Designing an antibody Fv against a Trifolium EH domain protein

A tryptophan, set in a helix among lysines and arginines, is the most distinctive residue of this site on EH domain-containing protein 1-like from Trifolium. The binder is an antibody Fv. All structures and binding outcomes here are predictions, with no measurements behind them.

Target sequence: MKTENRSKEETATYQEWFNIADSDGDGRISGNEATKFFALSNLSRSQLKQLWALADNKRQGFLGFSEFVTAMQVLPS

Starting Fv sequence: VH: EVQLVESGGGLVQPGGSLRLSCAASEISISDYLMRWVRQAPGKGLEWVSDIFSDGSTSYADSVKGRFSISRDNSKNTMYLQMSDLRAEDTAVYYCARLALYGDRGMDVWGQGTTVTVSS VL: DIQMTQSPASLSASVGDRVTISCQASQDIIFFLNWYQHKPGRAPKLLIFDLDDLHTGVPSRFSGSGSGTHFTLTISSLQPEDIATYYCLQTSKYPYTFGGGTKVEIK

Predicted structure:
């Protein structure tokens, strides 16, 4: 729909990327899988550590969808 | 000072049951990922089970279906209900808190409680 | 599951020696590696988290390094109080798995 909310289009895009990163489909992205996906942004190890710490705010060792979206939105420019 | 104190260990026959407790002070356990780690005699450390801040749980394959982790927030206590115990479950059992900010890791551990499964 | 292999199983060194302990992962764990110190009759202690970050209060003679699948814990100048068993732990993917441990003794 051309009149769809821009936020809905962004959500759909993030959902597609989340599904790719979540290789076993359990709604959780492991730290290794998340870090590999974030490494496409050419981040340093220090930047990846900071991004992971921010995204895994519950310190559970994995990201759900909302945590993944937060990480994607704060990637350094 | 944050402290974790385990209790409930003892001698039990194979096939028996025990419930371990981990009482916390100076923190609310519902705000943290809480963990059981064990060490069998002469062996290394082994992860056993987690209870997440949202109440969901995770288990090592060696204990799935036999052990159940839970908590009682009103008593600020985590539990490990162990059933169908086997000789290989003989170990010192530690509870630990996973630090969520700053120094990420198991930064607070209890002193351990010993479980011996023997006839 | 990710298997963690520690070497050596034990070592003996003199006070003041540099000690190096190795930990190898069966798959890439990036920087998701912690080190723990465990003395008999005591609770384990966190030494290093996220590969090379020193836990608050741990002496600076302890350091971590490595990448990918091969990691090391180094004690730059061994002290008598460093007698313990050291464990690596991968935190990249459940189930989290420990190495087999390295027992460090003084000659």
């Amino acid at each position: 729909m051309k009149t769809e909310n821009r936020s809905k289009e962004e959500t759909a895009t993030y959902q597609e990327w989340f599904n790719i990163a979540d290789s076993d489909g359990d709604g959780r992205i492991s730290g290794n899988e998340a870090t590999k996906f974030f490494a496409l942004s050419n981040l340093s190890r220090s930047q990846l550590k900071q991004l992971w710490a921010l995204a895994d705010n519950k310190r559970q060792g994995f990201l759900g969808f909302s945590e993944f979206v937060t990480a994607m939105q704060v990637l350094p420019s | 000072e944050v402290q974790l104190v385990e209790s409930g260990g003892g001698l039990v026959q194979p096939g028996g049951s025990l419930r371990l407790s981990c009482a916390a002070s100076e923190i609310s356990i519902s705000d943290y990922l809480m963990r059981w780690v064990r060490q069998a005699p002469g062996k290394g450390l082994e992860w056993v089970s987690d209870i997440f801040s949202d109440g969901s749980t995770s288990y090592a394959d060696s204990v799935k279906g036999r052990f159940s982790i839970s908590r009682d927030n009103s008593k600020n206590t985590m539990y490990l209900q162990m059933s169908d115990l086997r000789a290989e479950d003989t170990a010192v059992y530690y509870c630990a808190r996973l630090a969520l900010y700053g120094d990420r890791g198991m930064d607070v551990w209890g002193q351990g409680t010993t479980v011996t499964v023997s006839s | 599951d990710i298997q963690m292999t520690q070497s050596p199983a034990s070592l003996s060194a003199s006070v003041g020696d540099r000690v190096t302990i190795s930990c190898q992962a069966s798959q890439d764990i990036i920087f998701f590696l912690n080190w723990y110190q465990h003395k008999p009759g005591r609770a384990p202690k966190l030494l290093i988290f996220d590969l090379d970050d020193l836990h608050t209060g741990v002496p600076s003679r302890f350091s971590g390094s490595g990448s990918g699948t091969h990691f090391t814990l180094t004690i730059s100048s061994l002290q008598p109080e460093d007698i313990a068993t050291y464990y690596c732990l991968q935190t990249s993917k459940y189930p989290y798995t420990f190495g087999g441990g390295t027992k460090v003794e003084i000659k």

Binder residues are marked HC for the heavy chain or LC for the light chain, and unmarked residues belong to the target. Numbering is sequential along each chain and follows no antibody scheme.

In the starting model, the heavy chain covers the target loop from K58 to F62, while the light chain meets S30, G31, N32 and T35 and the helical stretch from R45 to W52. Each round makes substitutions in the template, the best design so far, beginning with the starting Fv.

Round 1. What happens when HC S53A in CDR-H2 is paired with LC S92W in CDR-L3? Result: Predicted affinity falls, and the template stays. HC S53 only grazes K58 and Q60, while LC S92 forms a backbone-to-backbone hydrogen bond with G31. Tryptophan may be too bulky for so close an approach, but the variant cannot be placed reliably on the target, so the cause is uncertain.

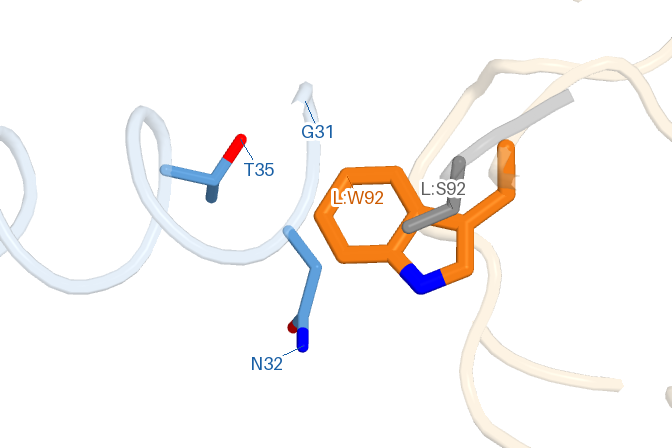
LC S92W beside G31, N32 and T35, with the old side chain gray, the new one orange and target residues blue. Each close-up shows one of several predicted models, with close polar atoms joined by dashes; a bond that most other predictions lack is treated as absent in the text.

Round 2. How does the Fv fare with LC D52Y in CDR-L2 and LC S92L? Result: The pair lowers predicted affinity and is dropped. Tyrosine lacks the charge that LC D52 uses to pair with R45 and K49, and leucine adds bulk near G31. Either could matter, and no dependable model of the complex emerges to show the new contacts.

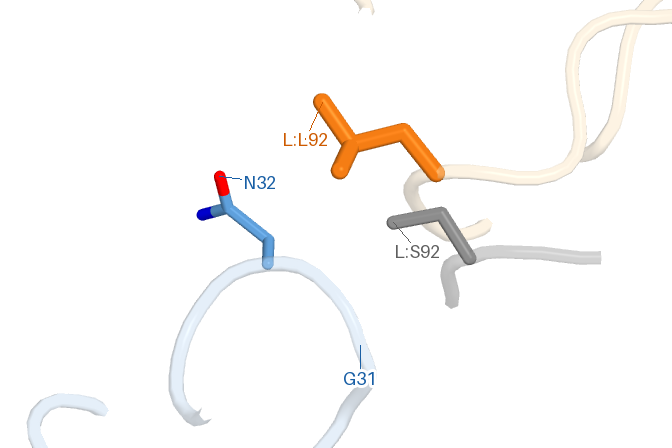
LC S92L with target residues G31 and N32.

Round 3. What follows from HC S56G in CDR-H2 and LC Y94R in CDR-L3? Result: Predicted affinity rises sharply, and this design becomes the template. Where LC Y94 brushes Q60 and F62, arginine hydrogen bonds to the Q60 backbone. HC G56 gives up a faint contact with R28. Elsewhere, LC F31 and LC F32 settle against T35, and HC L100 stops packing against R59. Arginine is a long hydrogen-bond donor well suited to a backbone carbonyl, though the substitutions are not tested separately.

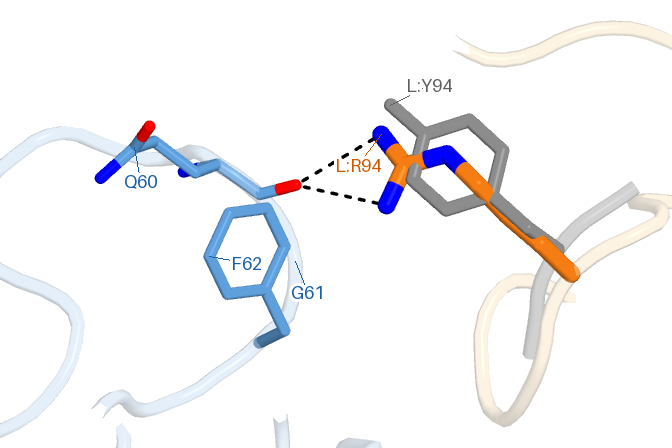
LC Y94R with target residues Q60, G61 and F62.

Round 4. What is the effect of HC L33F in CDR-H1 together with LC R94L? Result: A steep fall in predicted affinity leaves the template unchanged. No trustworthy binding arrangement is found. A leucine side chain cannot donate the hydrogen bond to Q60, and phenylalanine may crowd the spot where HC L33 rests on that same residue.

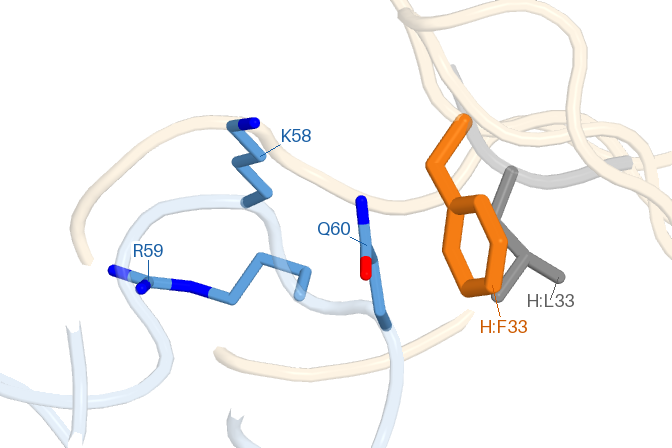
HC L33F near target residues K58, R59 and Q60.

Round 5. How do HC F52H and HC S53Q, neighbours in CDR-H2, perform? Result: Predicted affinity falls, so neither is kept. HC Q53 hydrogen bonds to Q60 and the K58 backbone, where serine only skims K58. However, HC F52 lies against R28 and F62, and histidine retains only F62. The lost packing may outweigh the new polar bonds.

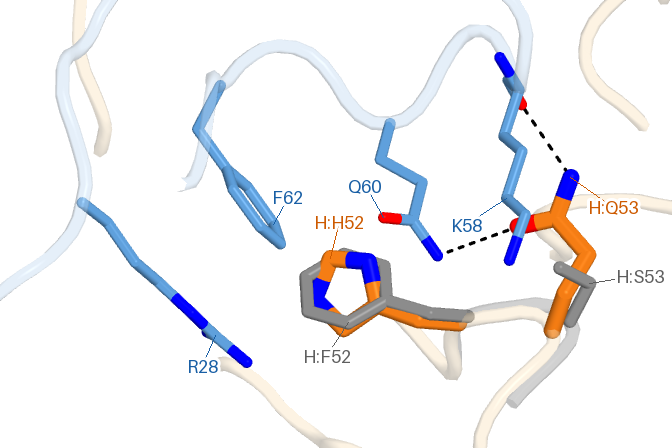
HC F52H and HC S53Q with target residues R28, K58, Q60 and F62.

Round 6. What comes of combining HC S53E with HC A99P and HC R104Y in CDR-H3? Result: Predicted affinity rises, and all three enter the template. HC E53 forms a salt bridge with K58 and a backbone hydrogen bond to Q60. HC R104 pairs with D56 but sits near the positive R59; tyrosine instead hydrogen bonds to W52 and D56 and packs against them and R59. HC P99, like alanine, makes little contact. HC D54 also gains a salt bridge with R28, and HC Y101 engages N57. Better charge matching with this basic surface is a plausible shared explanation.

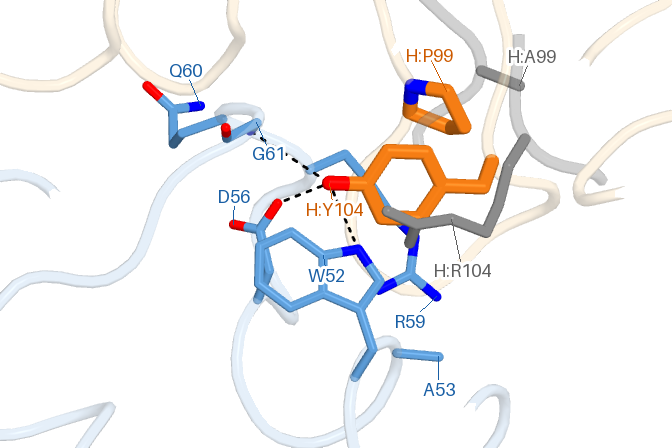
HC R104Y and HC A99P with target residues W52, A53, D56, R59, Q60 and G61.

Round 7. What do LC D50V and LC D53S do in CDR-L2? Result: They bring predicted affinity down and are discarded. LC V50 keeps the backbone hydrogen bond to K49 and adds packing, but LC S53 loses the salt bridge to it. LC F31 also leaves W52, while LC I30 reaches T35. Removing negative charge beside the lysine probably contributes.

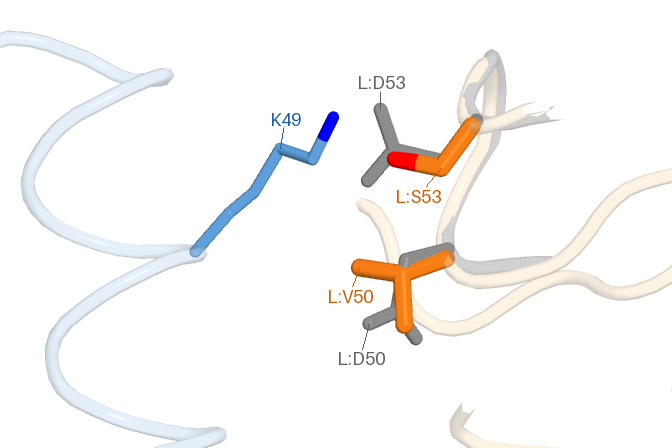
LC D50V and LC D53S around target residue K49.

Round 8. How does the design respond to HC L33V and, in CDR-L1, LC F31V? Result: Predicted affinity falls a long way, and the template stands. LC F31 spreads across T35, R45, L48, K49 and W52, whereas valine reaches only R45 and K49. HC V33 shifts from Q60 to R59, and the HC D54 salt bridge with R28 disappears. Uncovering the hydrophobic L48 and W52 is a likely cost, although the heavy-chain substitution may share the blame.

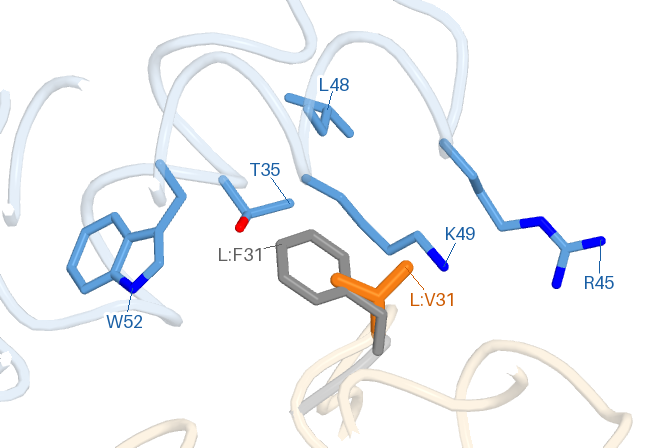
LC F31V with target residues T35, R45, L48, K49 and W52.

Round 9. Where do HC L98F in CDR-H3 and LC Y96L in CDR-L3 lead? Result: There is a large fall in predicted affinity, and both are rejected. HC F98 still rests on R59, but hydrogen bonds from HC Y101 to N57, HC G102 to R59 and HC Y104 to W52 vanish as other contacts form. The larger ring may rearrange CDR-H3. LC L96 loses only a slight touch on G61, though it could also alter support for the loops.

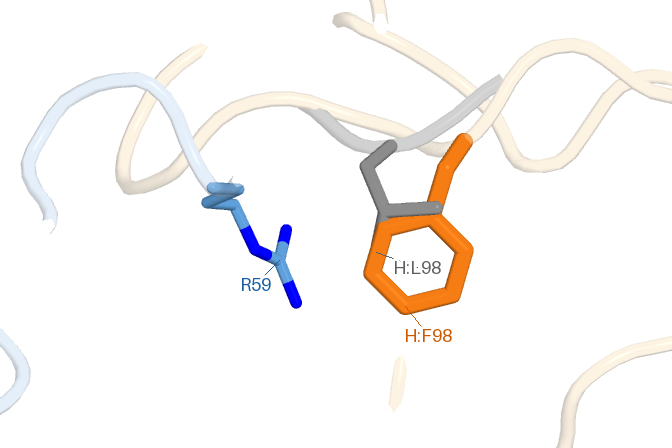
HC L98F beside target residue R59.

Round 10. What happens with HC L100P in CDR-H3 and LC I30S in CDR-L1? Result: Predicted affinity rises, giving a new template. Proline surrenders leucine's packing on K58, and LC S30 meets T35 where isoleucine meets N32. LC K93 picks up N32, while LC F31 and LC F32 leave T35. These exchanges do not clearly explain the gain.

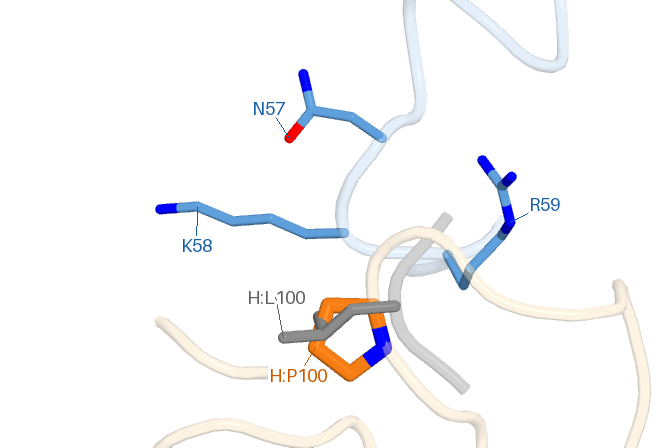
HC L100P with target residues N57, K58 and R59.

Round 11. How do HC P100H and HC M106K, both in CDR-H3, affect the design? Result: The pair raises predicted affinity and is carried forward. Histidine lies against K58, which proline hardly reaches, and neither HC M106 nor HC K106 holds a lasting contact with the target. The renewed packing may help, but an indirect effect of the new lysine cannot be excluded.

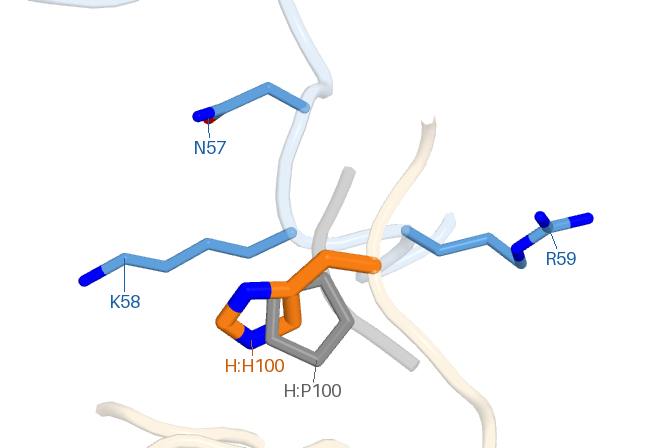
HC P100H with target residues N57, K58 and R59.

Round 12. What is the outcome of HC Y101L in CDR-H3 with LC R94Y? Result: Predicted affinity falls, and the template is retained. HC L101 keeps A53 and N57, including the backbone hydrogen bond, but loses tyrosine's reach to W52, D56 and R59. LC Y94 gives up the bond to the Q60 backbone. This fits a useful role for LC R94, as rounds 3 and 4 suggest, without isolating it.

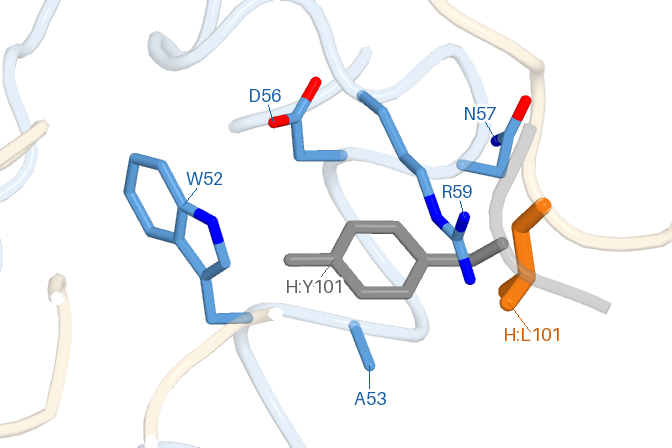
HC Y101L with target residues W52, A53, D56, N57 and R59.

Round 13. What do LC D50V, LC D52G and LC Y96R produce together? Result: Predicted affinity falls steeply, so none is adopted. Glycine removes the LC D52 salt bridge with K49, while LC V50 gains a backbone hydrogen bond to that lysine. LC R96, like tyrosine, scarcely meets the target. All three make the binder more positive, which may suit this basic site poorly, and glycine may also loosen CDR-L2.

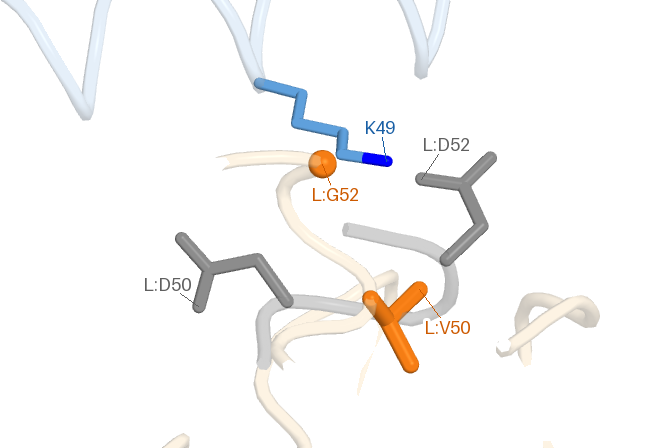
LC D50V and LC D52G around target residue K49.

Round 14. How does HC Y32K in CDR-H1 fare alongside HC L98V? Result: Predicted affinity is about level, and the template stays. HC K32 remains at the fringe of Q60, as tyrosine is, and valine preserves leucine's packing on R59. HC P99 loses its backbone hydrogen bond to R59 with no evident net cost. A smaller aliphatic side chain seems tolerable at HC position 98.

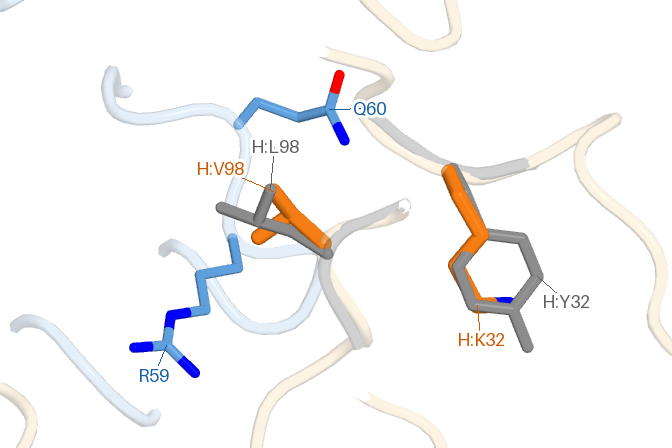
HC L98V and HC Y32K with target residues R59 and Q60.

Round 15. What follows when HC Y101N joins LC D52M? Result: Predicted affinity hardly moves, and neither is taken up. Asparagine keeps the N57 contacts and trades tyrosine's broad packing for hydrogen bonds to R59 and the A53 backbone. Methionine replaces the salt bridge to K49 with packing. Each may compensate for what it removes, or a gain at one position may mask a loss at the other.

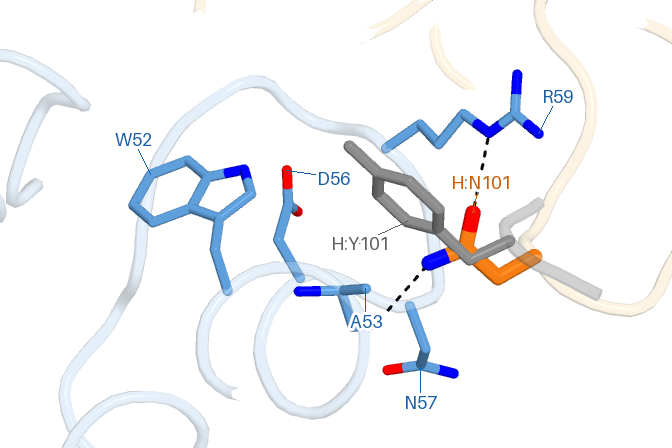
HC Y101N with target residues W52, A53, D56, N57 and R59.

Round 16. What is the effect of HC H100Y with LC K93T in CDR-L3? Result: The template remains, since predicted affinity is essentially unchanged. Tyrosine rests on K58 as histidine does, suggesting that either ring serves. LC K93 only brushes N32 in this template, and threonine is similarly peripheral to S30 and N32.

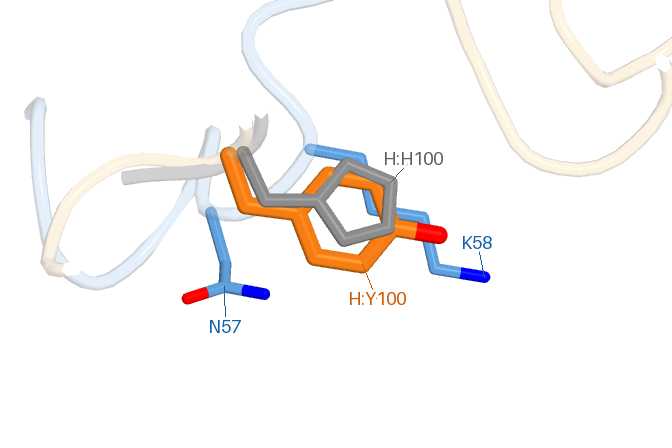
HC H100Y with target residues N57 and K58.

Round 17. How do LC S30W and LC F32H in CDR-L1 combine with LC S92R? Result: Predicted affinity falls sharply, and the set is discarded. LC W30 keeps serine's contact with T35, while LC H32 holds W52 but loses G31. LC R92 packs against N32 and hydrogen bonds to T35, but serine's bonds to the G31 and N32 backbone are gone. Losing that close fit is a plausible cause, consistent with rounds 1 and 2.

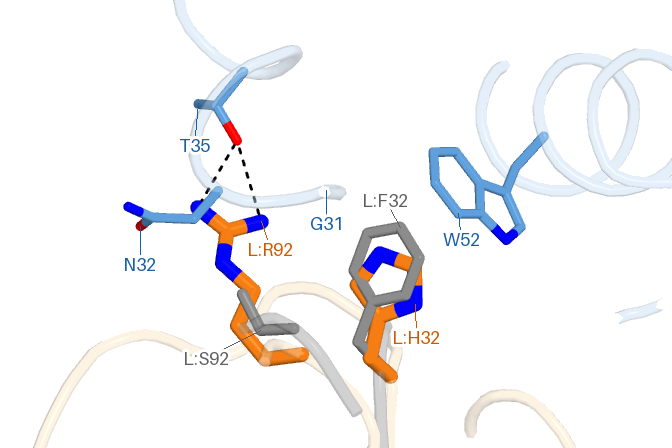
LC S92R and LC F32H with target residues G31, N32, T35 and W52.

The best design overall is the template from round 11, with a confidently modelled interface and predicted affinity far above the start. It carries HC S53E, HC S56G, HC A99P, HC L100H, HC R104Y, HC M106K, LC I30S and LC Y94R.

Final Fv sequence: VH: EVQLVESGGGLVQPGGSLRLSCAASEISISDYLMRWVRQAPGKGLEWVSDIFEDGGTSYADSVKGRFSISRDNSKNTMYLQMSDLRAEDTAVYYCARLPHYGDYGKDVWGQGTTVTVSS VL: DIQMTQSPASLSASVGDRVTISCQASQDISFFLNWYQHKPGRAPKLLIFDLDDLHTGVPSRFSGSGSGTHFTLTISSLQPEDIATYYCLQTSKRPYTFGGGTKVEIK

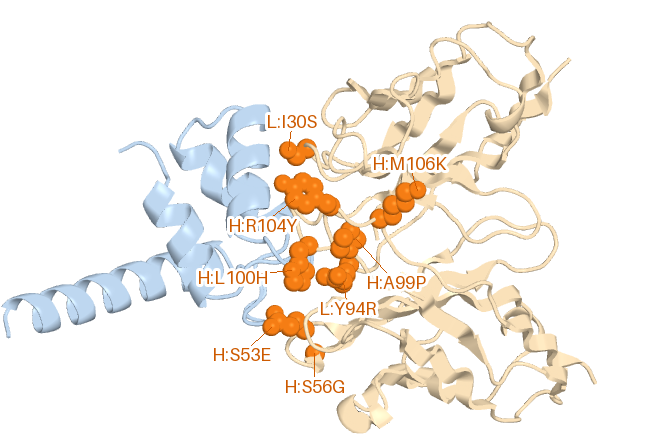
The whole final complex, with the target pale blue, the binder pale orange and side chains that differ from the start as orange spheres.

What does this target want from a binder? Because substitutions always come in groups, preferences at single positions are inferences. On the light chain, the predictions favor aromatic cover from LC F31 and LC F32 around W52, a small LC S92 against the G31 and N32 backbone, and a long donor, LC R94, reaching the Q60 backbone. They also favor acidic LC D52 and LC D53 beside K49, although methionine appears tolerable at LC position 52.

On the heavy chain, the predictions favor acidic HC E53 and HC D54 opposite K58 and R28, aromatic HC F52 against R28 and F62, HC L33 on Q60, and leucine or valine at HC position 98 against R59. HC position 101 pairs with the N57 backbone and seems to accept either tyrosine's packing or asparagine's hydrogen bonds, while HC position 100 is permissive. Tyrosine at HC position 104 removes a positive charge near R59, though it is not among the final model's main contacts.

The predictions argue against bulk at LC position 92, phenylalanine at HC position 33 or 98, shrinking LC F31, and stripping several acidic residues from CDR-L2. Replacing LC R94 or LC Y96 also calls for caution, since every design that does so has lower predicted affinity.